Client: The target is a Roadblock/LAMTOR2 domain-containing protein from Desulfuromonas.

Target sequence: MARVTDFITALSALSGVDGYVLAQSNGQILSHNLTDAVSYLPWAKTLIQRCTLLSAGLNNDPFRGVSFQSAGRFIHLFPIRQYHLVVLQPGGSTNPQLFQHIEALIQETVERG

Starting minibinder: MSDFEIVKIILDYLVKYVKKYFKNKKSTGKPIFISFTKIGDKIKISINGEEFAELPVKDLNEDRAKDAVEYFVRKYRRRR

Here is the predicted structure of the unmutated complex.
């Protein structure tokens, strides 16, 4: 769809995006540029679900995203309506605001309305 | 045990105790962003940029998770 294509084009233009997977919550992949894209999906689903429960329990505020850093590398996970987005950011990247840039992009292009 | 499984276990503990200690929930409308950072044999958990807890990867301890939730939940709600 044109909006998905526009979003992916804009996402790929952000500094620090090494790879991504955009999938439906049921595991159906819409777009990716990773060799092992499928392997991220069960992990992303579980973490997004658990973080959503945590956010609801804290203050019933909306969960927007989670980041995991290990060995200098980042994995960023975002719920977007019925979709899950996984973004990989390499170690040594100079874009410390990538997570916030992705969230802003999601709000501008997908969550309008 | 993979990092994924460790983070899942930590989240299950956190969810359990957050549900236990919050009774009256009022949304502030502010989004919640969460981060996990593995540093050596520990995982640091932050919520909206504020450190929530730092838990050992080895010998994950539910009591430490419980204590972290009790402390942060009181602090987090008062700041809102």

Consultant: All structures and binding effects here are predictions and may be mistaken.

Client: What do K30R, I32L and F36Y do to the binder?

Consultant: Lys30 grazes target Asp61 and Pro62, Ile32 touches target Ser55 and Asp61, and Phe36 meets target Val66 and Phe68. The trio is predicted to be strongly deleterious, so the starting design remains the reference. Leu32 loses Asp61, Tyr36 loses Val66, and binder Ser27 loses its hydrogen bonds, but no single cause is isolated.

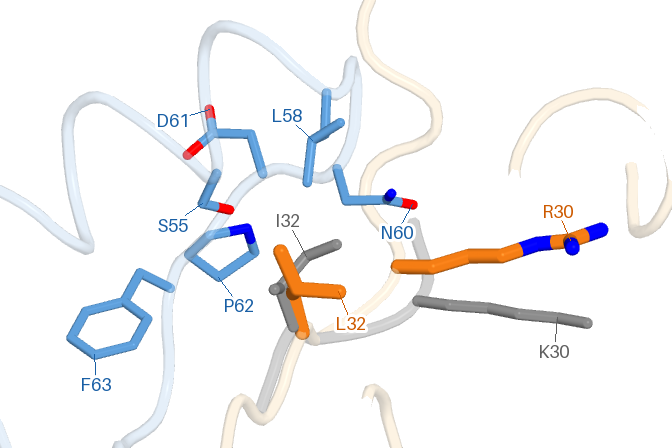
I32L and K30R near target Ser55, Asp61 and Pro62, with old side chains gray, new ones orange and target residues blue. In every panel, a dashed line is a polar contact in that particular model; a bond that most other predictions lack is treated as absent in the text.

Client: And K25T, where the lysine rests against target Gly57?

Consultant: It is predicted to be neutral and is not kept. Threonine only skims target Asn59 and Asn60, suggesting the Gly57 contact is dispensable.

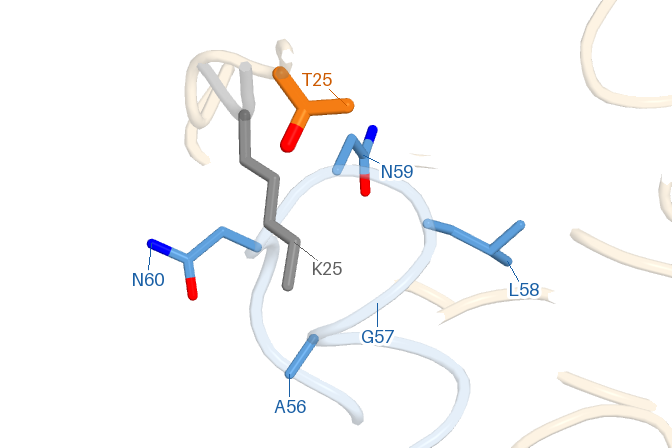
K25T near target Gly57, Asn59 and Asn60.

Client: What about I34V? Ile34 touches target Cys51, Phe63 and Val66.

Consultant: The prediction is level, so isoleucine stays. Valine loses Phe63 but keeps the backbone hydrogen bonds to target Gly65 and Ser67, and that strand pairing may matter more.

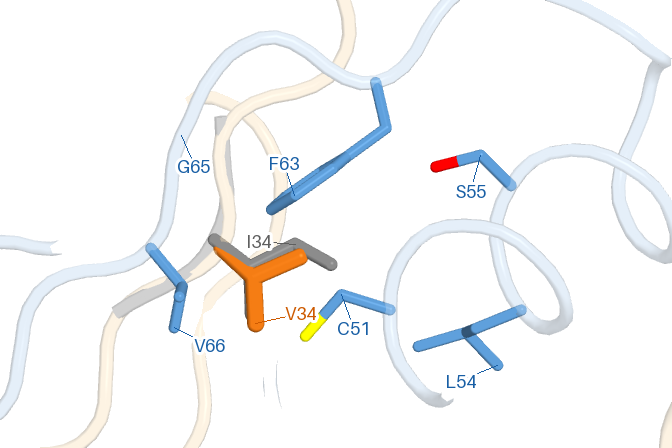
I34V beside target Cys51, Phe63 and Val66.

Client: R80N replaces the terminal arginine, which lies against target Asn59.

Consultant: The modelled interaction hardly changes, and the reference stands. Asn80 makes no lasting contact, so this end probably contributes little.

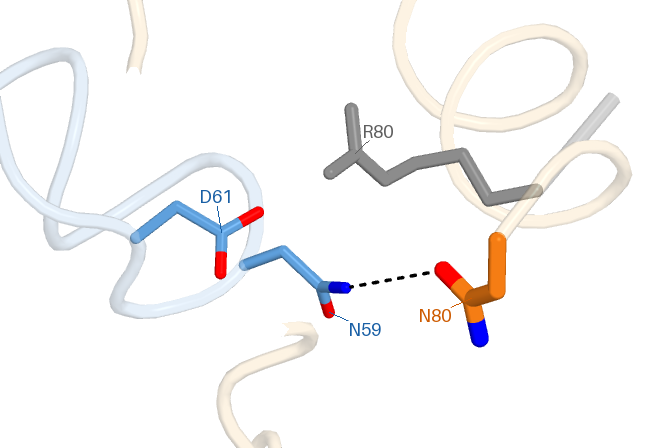
R80N near target Asn59 and Asp61.

Client: How about P31E, I34L and S35T? Pro31 touches target Arg64, Ile34 sits in its hydrophobic patch, and Ser35 brushes target Ser67.

Consultant: Together they come out even in the prediction, and none is retained. Glu31 forms a salt bridge with Arg64, while Leu34 loses target Cys51 and Phe63. Gain and loss may cancel.

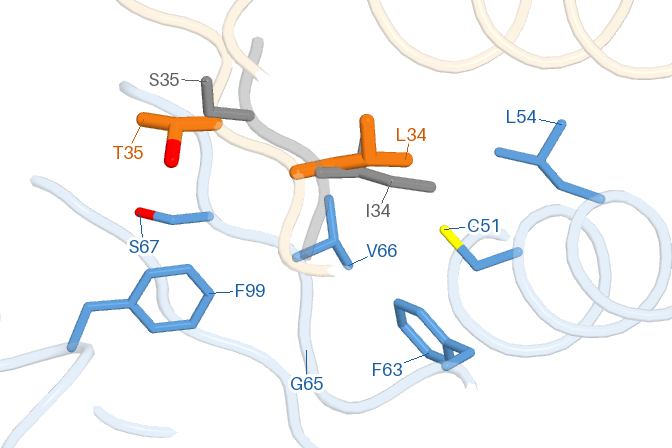
I34L and S35T near target Cys51, Val66, Ser67 and Phe99.

Client: And F4Y, F22W and K30L? Phe4 meets target Trp43 and Thr46, Phe22 meets target Leu58, and Lys30 is peripheral.

Consultant: These are predicted to be neutral, leaving the reference alone. Tyr4 adds target Leu47 and Phe68, and Trp22 hydrogen-bonds to the Leu58 backbone. However, binder Asp3 loses its hydrogen bond to target Ser70, possibly offsetting the gains.

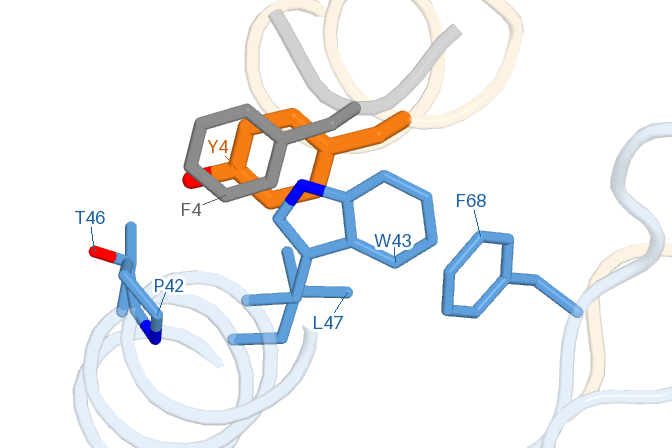
F4Y beside target Trp43, Thr46, Leu47 and Phe68.

Client: What of F22H, S27Y and F33M? Phe22 touches target Leu58, Ser27 hydrogen-bonds to target Asn59 and Asp61, and Phe33 meets target Arg64, Phe99 and Glu103.

Consultant: The predicted binder is no better or poorer, so we keep the reference. His22 loses contact, Tyr27 leans on target Asn60 and Asp61, and Met33 preserves all three partners. Position 33 apparently need not be aromatic.

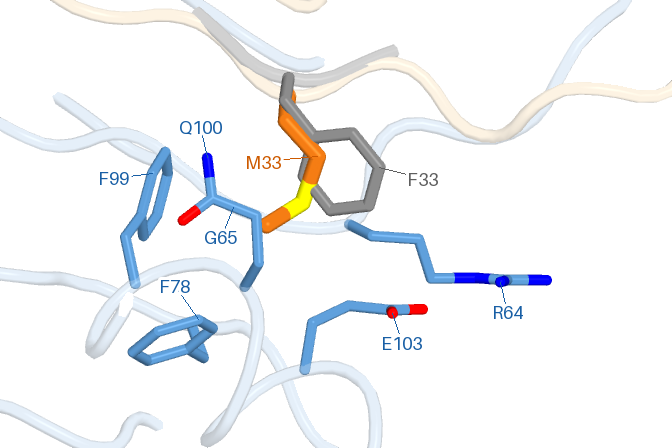
F33M beside target Arg64, Phe99 and Glu103.

Client: Take D3L, I34S and K38S. Asp3 contacts target Phe68 and Ser70, Ile34 covers target Cys51, Phe63 and Val66, and Lys38 pairs with the backbone of target Gln69.

Consultant: This round falls far behind in the prediction and is dropped. The binder shifts, and all three new residues make only glancing contact. A small polar serine at the hydrophobic position 34 is a plausible cause, though the other changes may contribute.

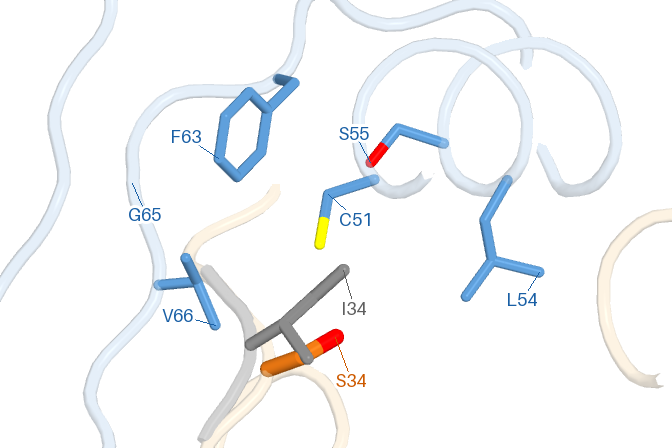
I34S near target Cys51, Phe63 and Val66.

Client: What about K30A? That lysine only grazes target Asp61 and Pro62.

Consultant: It is predicted to be neutral, and lysine stays. Alanine is equally peripheral, so the charge seems unimportant.

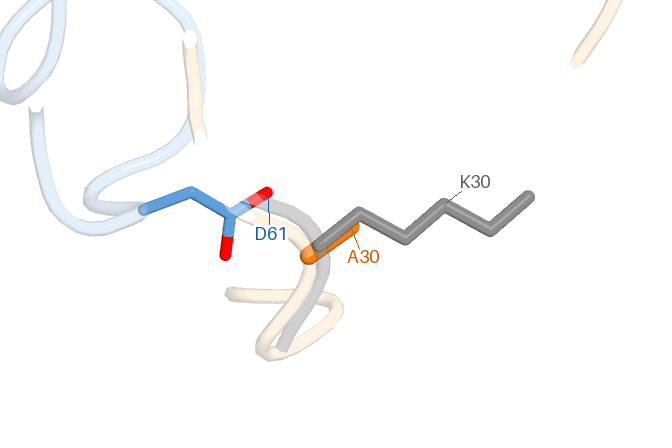
K30A near target Asp61.

Client: And D12E, K25R and F36R? Asp12 forms a salt bridge with target Arg50, Lys25 touches target Gly57, and Phe36 lies against target Val66 and Phe68.

Consultant: That is a much poorer predicted binder, and it is set aside. No reliable bound arrangement emerges, so there are no contacts to interpret. The first two changes conserve charge, which makes arginine in the hydrophobic site at 36 the likeliest suspect.

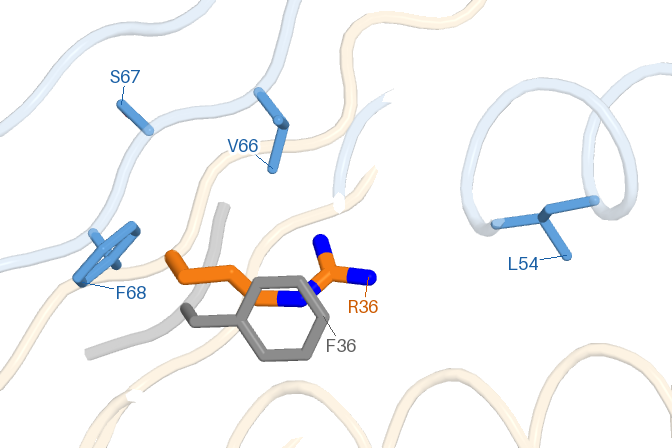
F36R near target Val66 and Phe68.

Client: How do V7A, G29S and R77K fare? Val7 touches target Leu47 and Phe68, the Gly29 backbone bonds to target Asp61, and Arg77 has no steady partner.

Consultant: The modelled interaction is about as strong, and the reference holds. Ala7 keeps Phe68, Ser29 keeps the hydrogen bond, and Lys77 stays clear, so little seems to be lost.

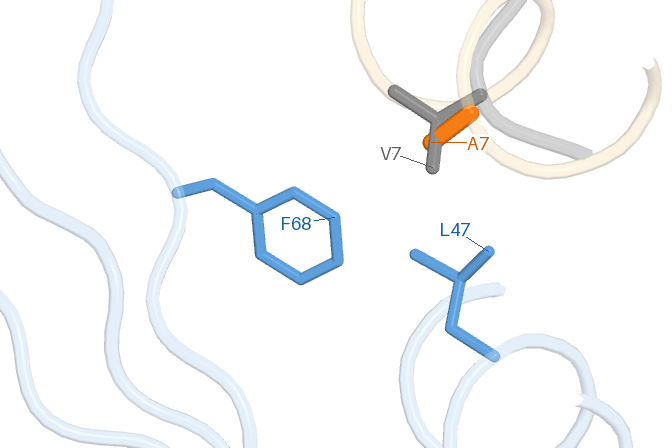
V7A near target Leu47 and Phe68.

Client: Consider K25H, P31I and T37H, whose original residues touch target Gly57, Arg64 and Gln69, respectively.

Consultant: The modelled interaction gets weaker, so they are discarded. All three lose those partners, although His37 finds target Ser67 and Phe74. Binder Phe33 also loses Arg64. Uncovering that arginine may be the cost, since the earlier glutamate at 31 kept it covered.

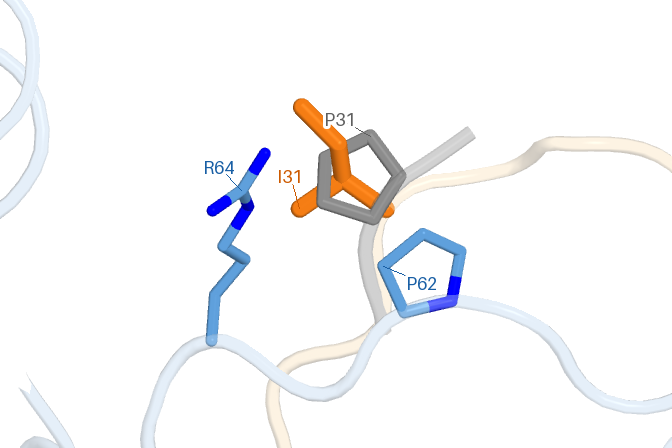
P31I near target Pro62 and Arg64.

Client: What about V15I, K25S and V57L? Val15 meets target Leu53 and Leu54, Lys25 meets target Gly57, and binder Val57 has no regular partner.

Consultant: The prediction is essentially unchanged, and none carries forward. Ile15 also reaches target Arg50, while Ser25 makes only faint contact. Position 15 seems to have room for a larger hydrophobe.

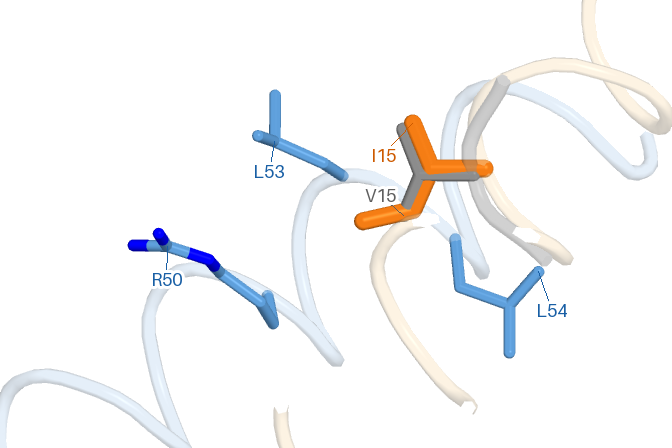
V15I beside target Arg50, Leu53 and Leu54.

Client: And L11D, I32M and I47V? Leu11 touches target Arg50 and Cys51, Ile32 touches target Ser55 and Asp61, and binder Ile47 brushes target Leu58.

Consultant: They are predicted to be deleterious, and the reference stays. Met32 adds Leu58 and Val47 remains marginal, but Asp11 loses Cys51 and forms no salt bridge with Arg50. Putting a charge into the helix's hydrophobic face probably outweighs any gain.

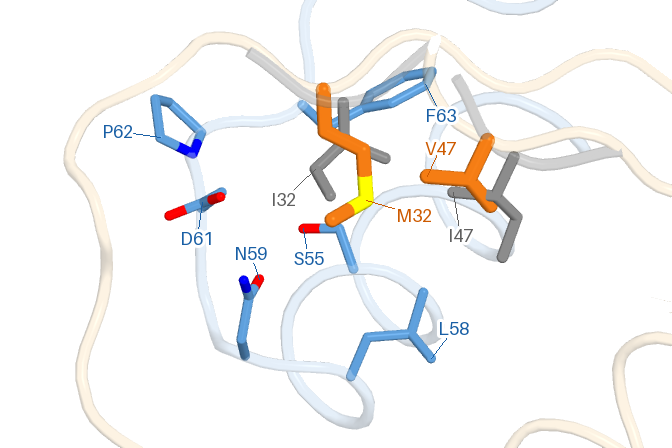
I32M and I47V near target Ser55, Leu58 and Asp61.

Client: What does F36W do, given that Phe36 meets target Val66 and Phe68?

Consultant: It ties in the prediction, so phenylalanine remains. Tryptophan keeps Phe68 and the backbone pairing but loses Val66, as tyrosine did. That loss alone therefore cannot explain the first round.

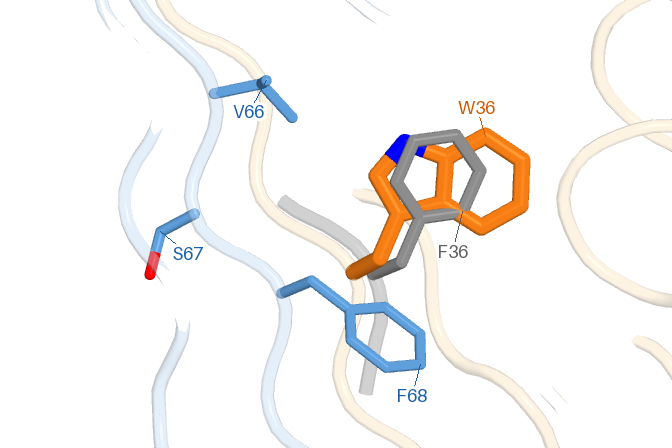
F36W near target Val66, Ser67 and Phe68.

Client: What of K8I, S27P and I32M? Lys8 touches target Thr46 close to the positive target Arg50, Ser27 bonds to target Asn59 and Asp61, and Ile32 meets target Ser55 and Asp61.

Consultant: The set is predicted to be beneficial and becomes the reference. Ile8 reaches target Leu47 and removes the like-charge pairing. Met32 trades Asp61 for target Leu58 while keeping its backbone bonds, and Pro27 gives up the serine's hydrogen bonds. Less repulsion and more hydrophobic contact may explain the gain, but the changes cannot be credited separately.

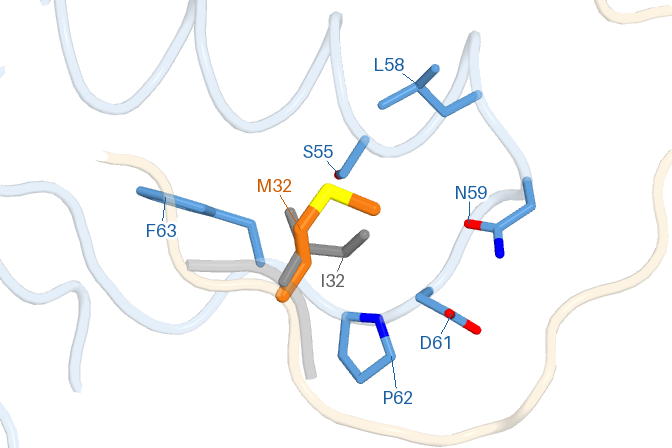
I32M beside target Ser55, Leu58 and Asp61.

Client: And V18T on that reference? Val18 touches target Leu54, Gly57 and Leu58.

Consultant: It comes out ahead in the prediction and is kept. Thr18 retains only Gly57, while binder Leu11 and Leu14 settle against Leu54. The helix may seat better, though the contacts do not clearly explain the gain.

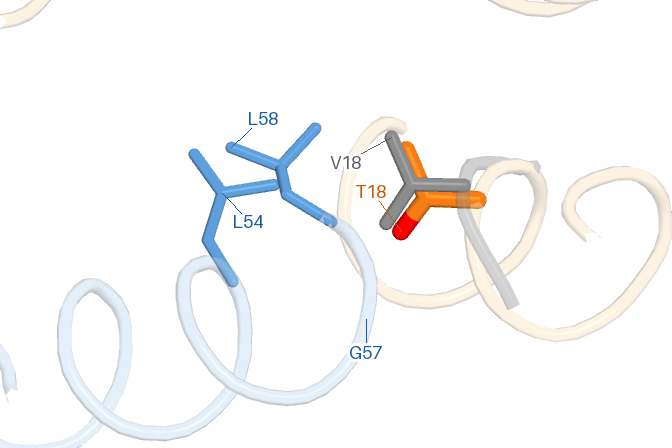
V18T near target Leu54, Gly57 and Leu58.

Client: Which design is best overall?

Consultant: The one carrying K8I, V18T, S27P and I32M, a far better predicted binder than the start, with a confidently modelled interface.

Final sequence: MSDFEIVIIILDYLVKYTKKYFKNKKPTGKPMFISFTKIGDKIKISINGEEFAELPVKDLNEDRAKDAVEYFVRKYRRRR

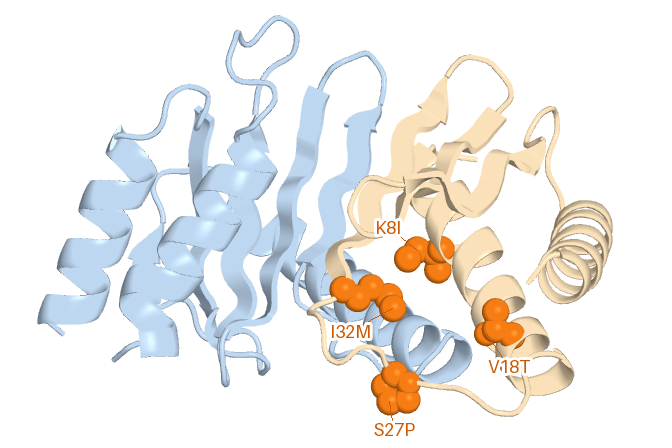
The final complex, with the target pale blue, the binder pale orange and side chains that differ from the start as orange spheres.

Client: So what does this target want from a binder?

Consultant: The predictions favor a strand and a helix working together. Binder positions 32, 34, 36 and 38 pair through their backbones with the target stretch from Pro62 to Gln69. Methionine suits 32, an aliphatic residue suits 34, and phenylalanine or tryptophan suits 36. Proline or glutamate at 31 and phenylalanine or methionine at 33 cover target Arg64.

On the helix, the predictions favor hydrophobic side chains at 4, 8, 11, 14 and 15, facing the target surface from Trp43 to Leu54, with threonine at 18. Binder Asp12 complements target Arg50, and binder Asp3 bonds to target Ser70. Positions 25, 30 and 80 look tolerant.

They argue against charge at 11 or 36, serine at 34, lysine near target Arg50, and uncovering target Arg64, although each of these warnings rests on changes made in combination.